Q: The target is a pherophorin domain-containing protein from Pleodorina starrii: MTPPVGPINATSSDETYCWQVRADGAVAGGSRCATMTIYKLEFIVERACVERFPRPIRAATINGVAVFPTYGRKTWKDTEYGMLSFSQLTEDFPVTPAGGLRLCLTLDTSSGSCATPAELCYGDTCVYSLFDPGFTCCPVSQVPYS

The starting design is a 71-residue minibinder: QSPFELWRRIREGFDERDAGPAAPVSDEEVAAVKTEDEFEAHLESLIAAGRYREALDLFALTYGRLFERDR

How does it sit?

A: The structures are computer models, and every binding effect is predicted from them rather than measured. Binder helix 1 lies against target I44, Y81, V127 and V140. Helix 3 meets target W76 and K77, while helix 4 reaches from target S31 past C138 to W76.

Q: Take that as the baseline, with residues belonging to the binder unless marked as the target's. R8 salt-bridges target D124, R11 grazes target G25, and R53 and D57 hydrogen-bond to target G29 and S31. R8F+R11H+R53I+D57F would impair recognition. True?

A: True, predicted recognition is far worse. No reliable pose emerges, so blaming the loss of polar bonds is only an inference.

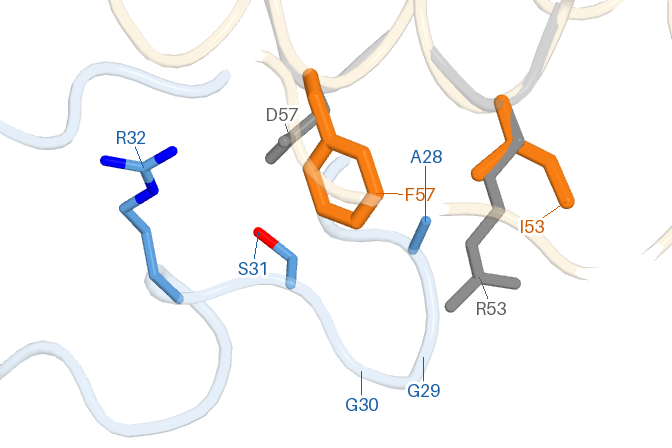
D57F and R53I overlaid on the baseline pose near target A28 to R32, with old side chains gray, new ones orange and target residues blue. Here and below, any dashes link polar atoms that lie close in one sampled model; the description keeps to bonds found in a majority of the models.

Q: R8 also hydrogen-bonds to target Q142, and loop residue A19 brushes target G29. Should I worry that R8V+A19E might wreck binding?

A: No, predicted binding hardly changes, and a tie leaves the baseline in place. V8 only skims target Q142 and E19 has no stable partner, suggesting the salt bridge is dispensable here.

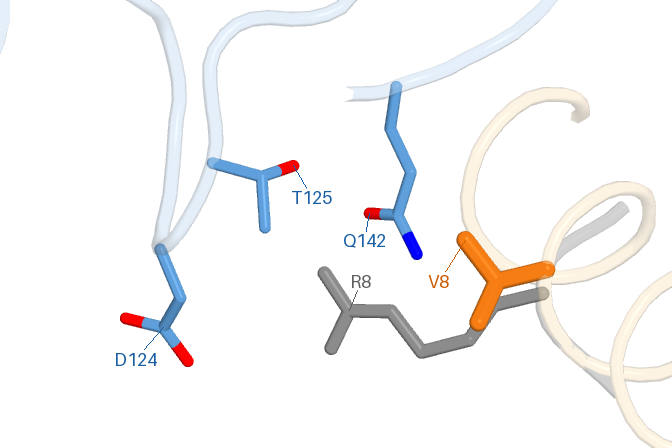
R8V beside target D124, T125 and Q142.

Q: E36 in helix 3 rests against target W76 and K77. Does E36P tighten or loosen the modelled complex?

A: It tightens the modelled complex and joins the baseline. P36 keeps both partners, while R11 gains a salt bridge to target D24. Proline's rigid ring may suit this spot near the helix's start.

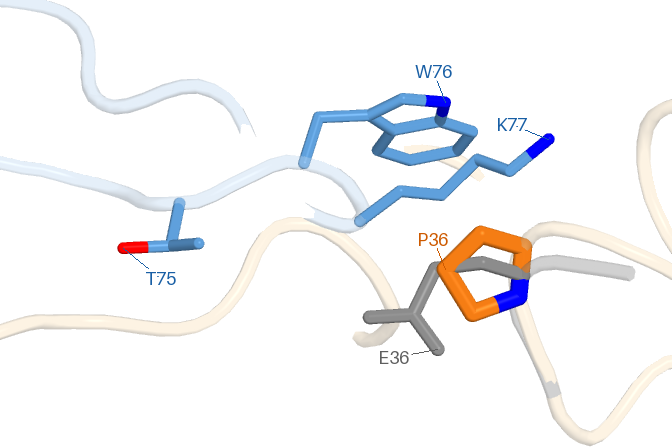
E36P beside target T75, W76 and K77.

Q: Y63 in helix 4 leans on target V140. What is the net effect of Y63F?

A: Essentially none is predicted. F63 touches target V140 and W76, so the hydroxyl seems unnecessary.

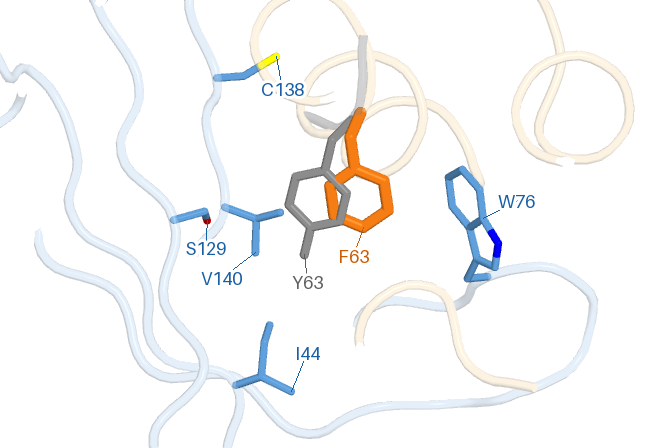
Y63F near target W76, S129 and V140.

Q: E28 in helix 2 has no lasting target contact. E28A would impair recognition. True?

A: Not true; predicted recognition stays steady. Alanine finds no partner either, as expected away from the interface.

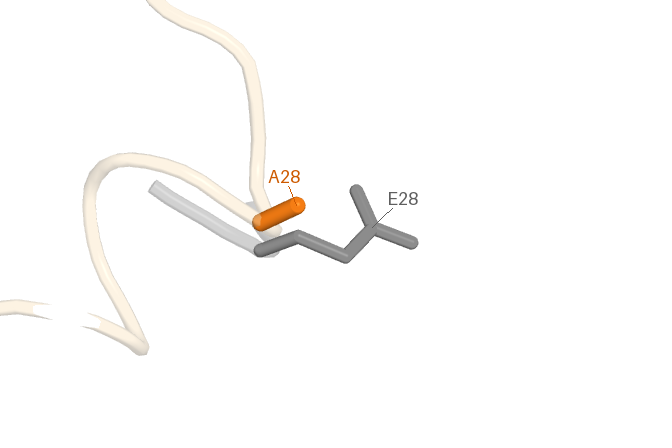
E28A, with no target residue close enough to draw.

Q: F39 in helix 3 touches target W76, and L61 in helix 4 touches target R32. I'm worried about F39V+L61I. Should I be?

A: Yes, binding is predicted to worsen. I61 still meets target R32, but V39 loses target W76. Valine may be too short, though neither substitution is tested alone.

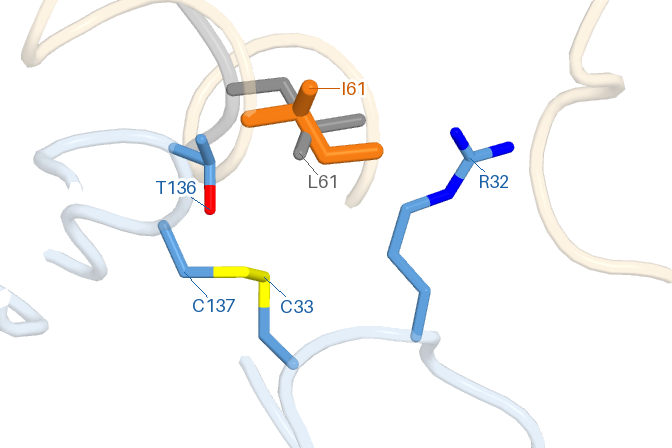
L61I near target R32, C33 and C137.

Q: F4 nestles among target I44, Y81 and V127, R8 pairs with target D124, F39 meets target W76, and E68 now grazes target K74 and T75. Does F4G+R8K+F39R+E68S tighten or loosen the complex?

A: It greatly loosens the modelled complex. There is no trustworthy pose to inspect, but removing two aromatic rings plausibly costs hydrophobic packing.

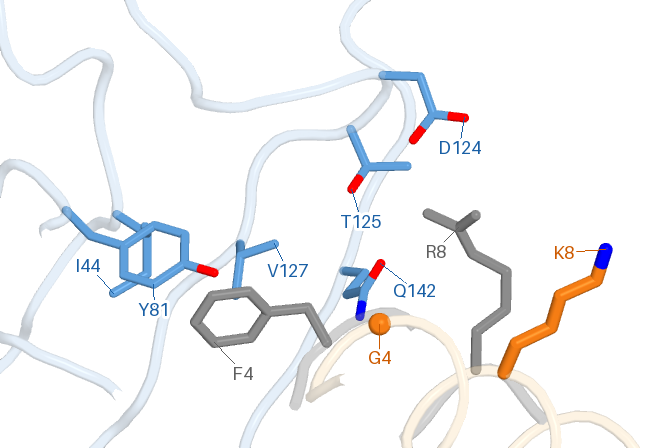
F4G and R8K overlaid on the baseline pose near target I44, Y81, D124 and V127.

Q: What is the net effect of F39L alone, replacing that ring against target W76?

A: No net effect is predicted. Leucine retains the contact that valine loses, suggesting hydrophobic reach matters more than aromaticity.

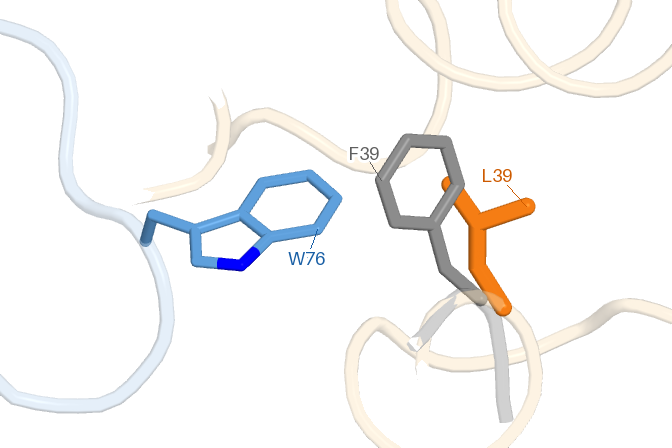
F39L beside target W76.

Q: E68 in helix 4 only brushes target K74 and T75. E68T would impair recognition. True?

A: Not true; modelled recognition holds steady. T68 makes a backbone-to-backbone hydrogen bond with target T75, without evident benefit.

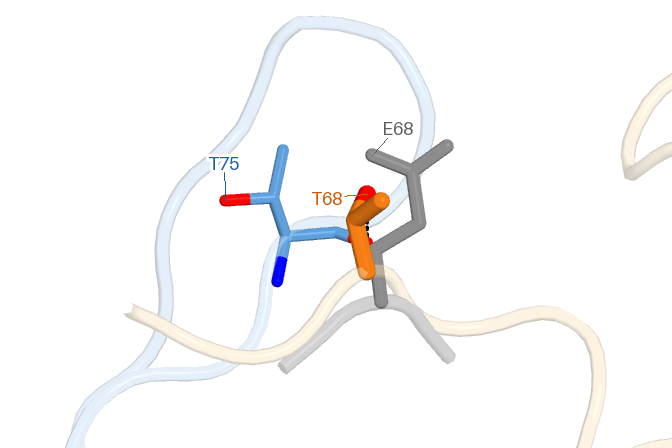
E68T beside target T75.

Q: R8 salt-bridges target D124, while E40 in helix 3 salt-bridges target K77 and hydrogen-bonds to target W76. Could R8Q+E40L wreck binding?

A: Yes, predicted binding worsens sharply. Both new residues make only glancing contacts. Since an earlier mutant tolerates losing R8, the likelier cause is losing E40, or both bridges together.

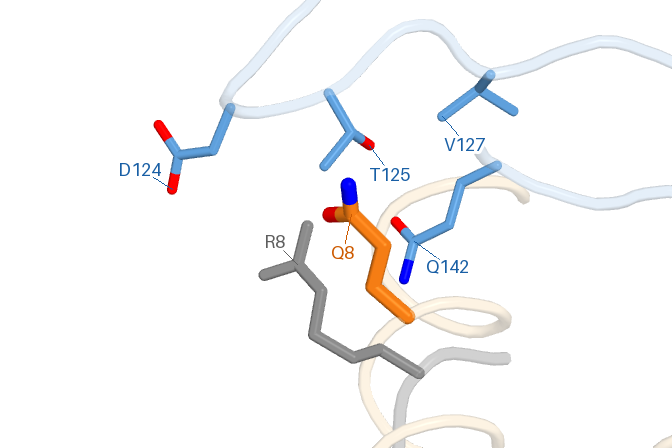
R8Q near target D124, T125, V127 and Q142.

Q: W7 in helix 1 lies against target D24, V140 and Q142, and terminal R71 grazes target R73. Does W7N+R71Q tighten or loosen the complex?

A: It tightens the modelled complex, and both substitutions enter the baseline. N7 hydrogen-bonds to the backbone of target V140, while Q71 has no regular partner. A compact amide may fit that strand better, but the credit cannot be divided.

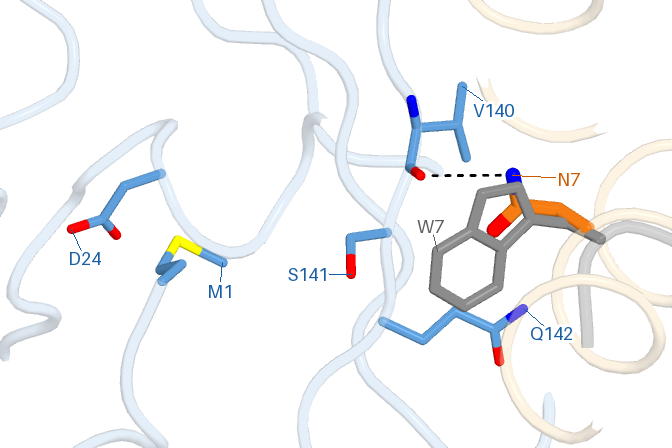
W7N near target D24, V140, S141 and Q142.

Q: P3 in helix 1 touches target W76, and E68 still skims target K74 and T75. What is the net effect of P3A+E68L?

A: A net loss in predicted binding. A3 keeps target W76 and L68 reaches target F131 and F135, but F4 loses target Y122 and F67 loses target T75. Those losses may outweigh the new packing.

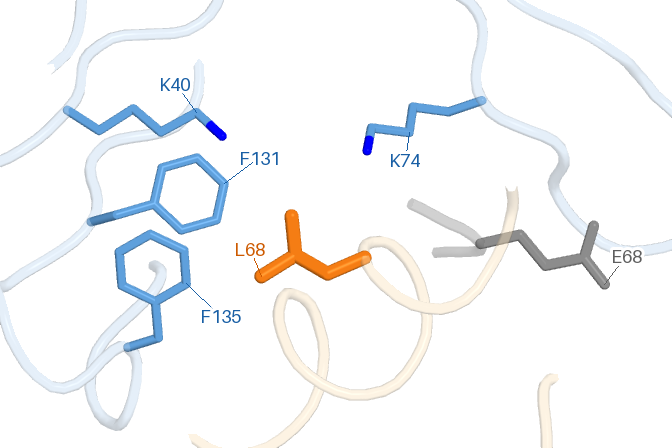
E68L near target K40, K74, F131 and F135, with the old binder overlaid on the new pose.

Q: F14 in helix 1 rests on target A28. F14Y would impair recognition. True?

A: Not true; predicted recognition is about the same. Y14 keeps that contact and hydrogen-bonds to the backbone of target G29, perhaps merely replacing a bond to water.

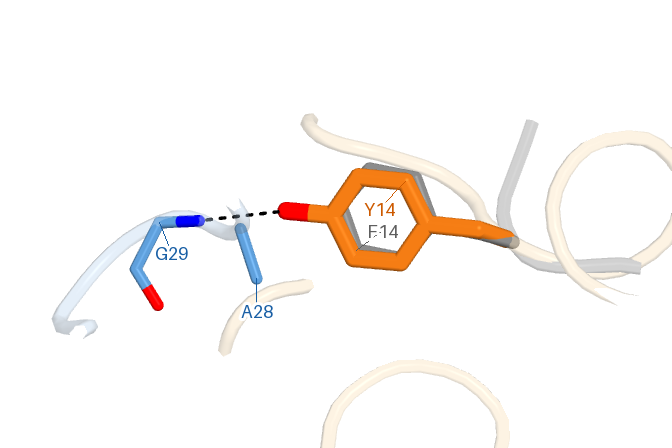
F14Y beside target A28 and G29.

Q: F4, N7, R53 and A60 hydrogen-bond to target Q142, V140, G29 and C138, respectively. Should F4L+N7S+R53L+A60G worry me?

A: Yes, binding is predicted to be far worse. L4 keeps the hydrophobic contacts and L53 meets target A28, but of those hydrogen bonds only G60's survives, and G60 loses packing against target P139. Several losses probably add up, and glycine may also weaken helix 4.

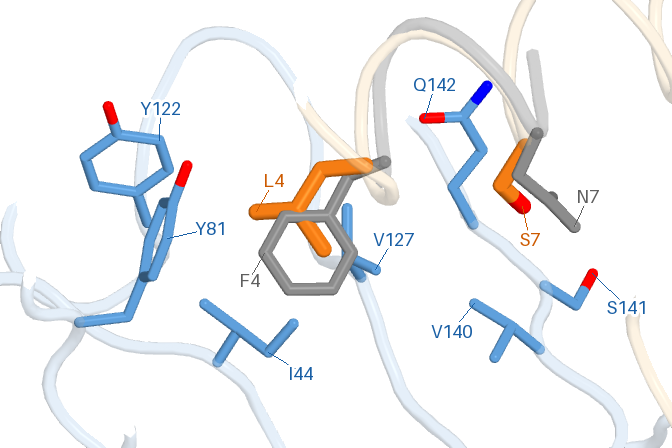
F4L and N7S near target I44, Y81, V127, V140 and Q142.

Q: F14 touches target A28, loop residue G20 has no steady partner, G64 in helix 4 grazes target F131 and C138, and E68 grazes target K74 and T75. Does F14L+G20Y+G64Y+E68H tighten or loosen the complex?

A: It tightens the modelled complex, and all four join the baseline. Y64 settles against target F131, F135 and C138. H68 hydrogen-bonds to target E42 and contacts target K74 and F131, while Q71 now bonds to target T75. L14 and Y20 make little or no contact, so filling space at 64 and removing a negative charge near target E42 are plausible but unseparated causes.

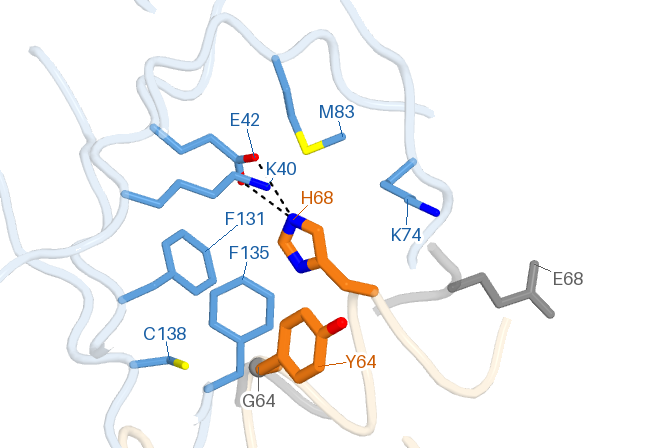
E68H and G64Y near target E42, K74, F131, F135 and C138.

Q: With Y64 against target F131, F135 and C138, what is the net effect of Y64K?

A: A net loss in predicted binding. K64 touches the same residues, but the hydrogen bonds from H68 to target E42 and Q71 to target T75 disappear. This nonpolar patch probably prefers a ring to a flexible, charged chain.

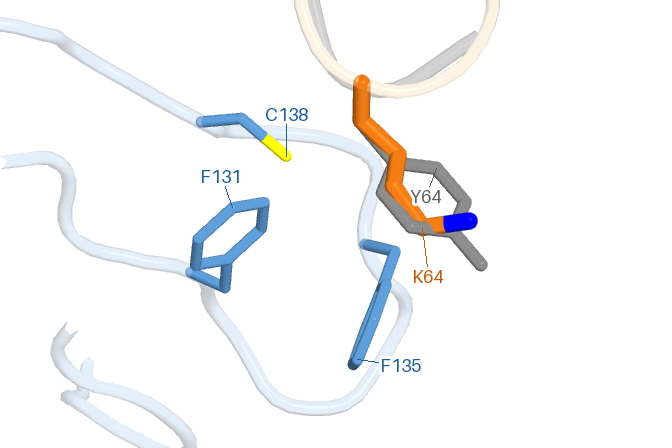
Y64K beside target F131, F135 and C138.

Q: Q71 lies against target K74 and T75, bonding to the latter's backbone. Q71R would impair recognition. True?

A: True, predicted recognition is impaired. R71 only brushes target T75, W76 and K77. The hydrogen bond is gone, and the nearby target lysines may disfavor another positive charge.

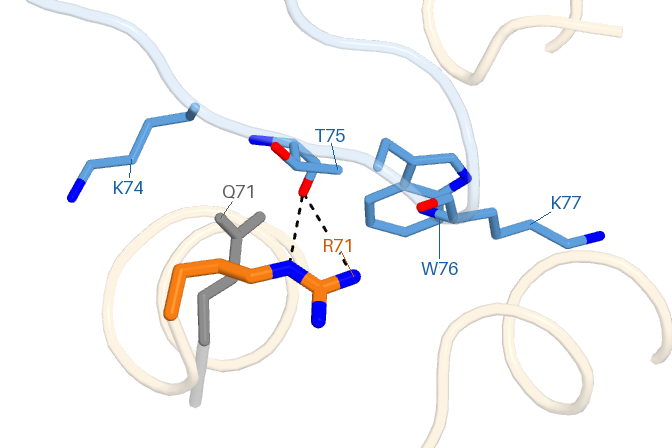
Q71R near target K74 to K77.

Q: Y63 now contacts target F131 and V140. I'm worried Y63Q might wreck binding. Should I be?

A: No, it seems to leave predicted binding alone. Q63 retains target V140 and hydrogen-bonds to the backbone of target C138, possibly offsetting H68's lost bond to target E42.

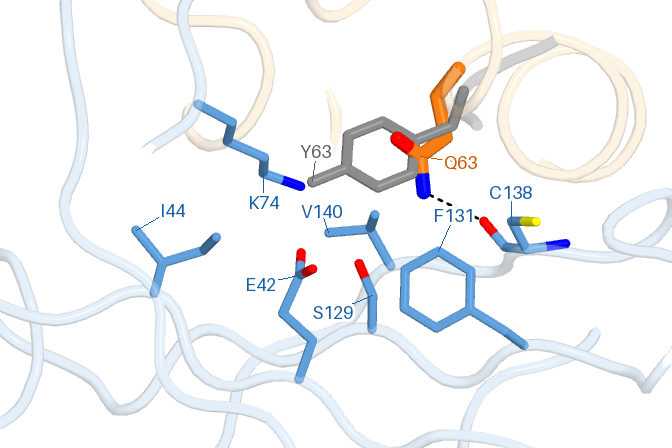
Y63Q near target E42, F131, C138 and V140.

Q: Which design comes out best?

A: The one carrying W7N+F14L+G20Y+E36P+G64Y+E68H+R71Q, predicted to bind far better than the start: QSPFELNRRIREGLDERDAYPAAPVSDEEVAAVKTPDEFEAHLESLIAAGRYREALDLFALTYYRLFHRDQ

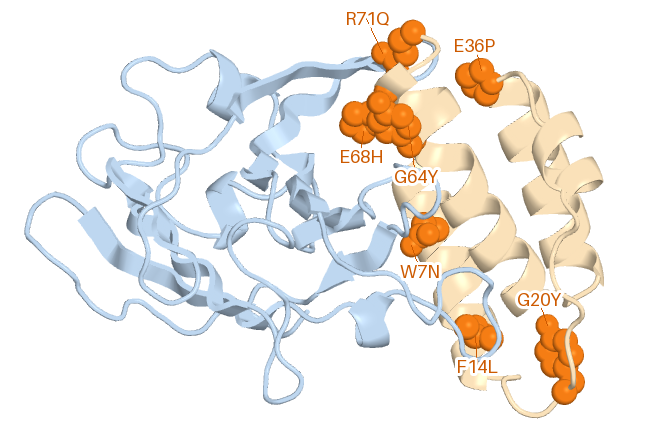
The final complex, with the target pale blue, the binder pale orange and side chains that differ from the start as orange spheres.

Q: What does this target want from a binder?

A: The predictions favor hydrophobic packing bordered by polar bonds. That means F4 against target I44, Y81 and V127, phenylalanine or leucine at 39 against target W76, proline at 36, and tyrosine rather than lysine at 64 against target F131 and F135.

Around these, they favor Q71 at target T75 and, on evidence from combined substitutions only, N7 at target V140, E40 at target K77 and H68 near target E42. Positions 14, 28 and 63 tolerate the changes tried.

They argue against arginine at 71 and, less directly, against a short side chain at 39, glycine at packing positions such as 4 and 60, and stripping several salt bridges or hydrogen bonds at once.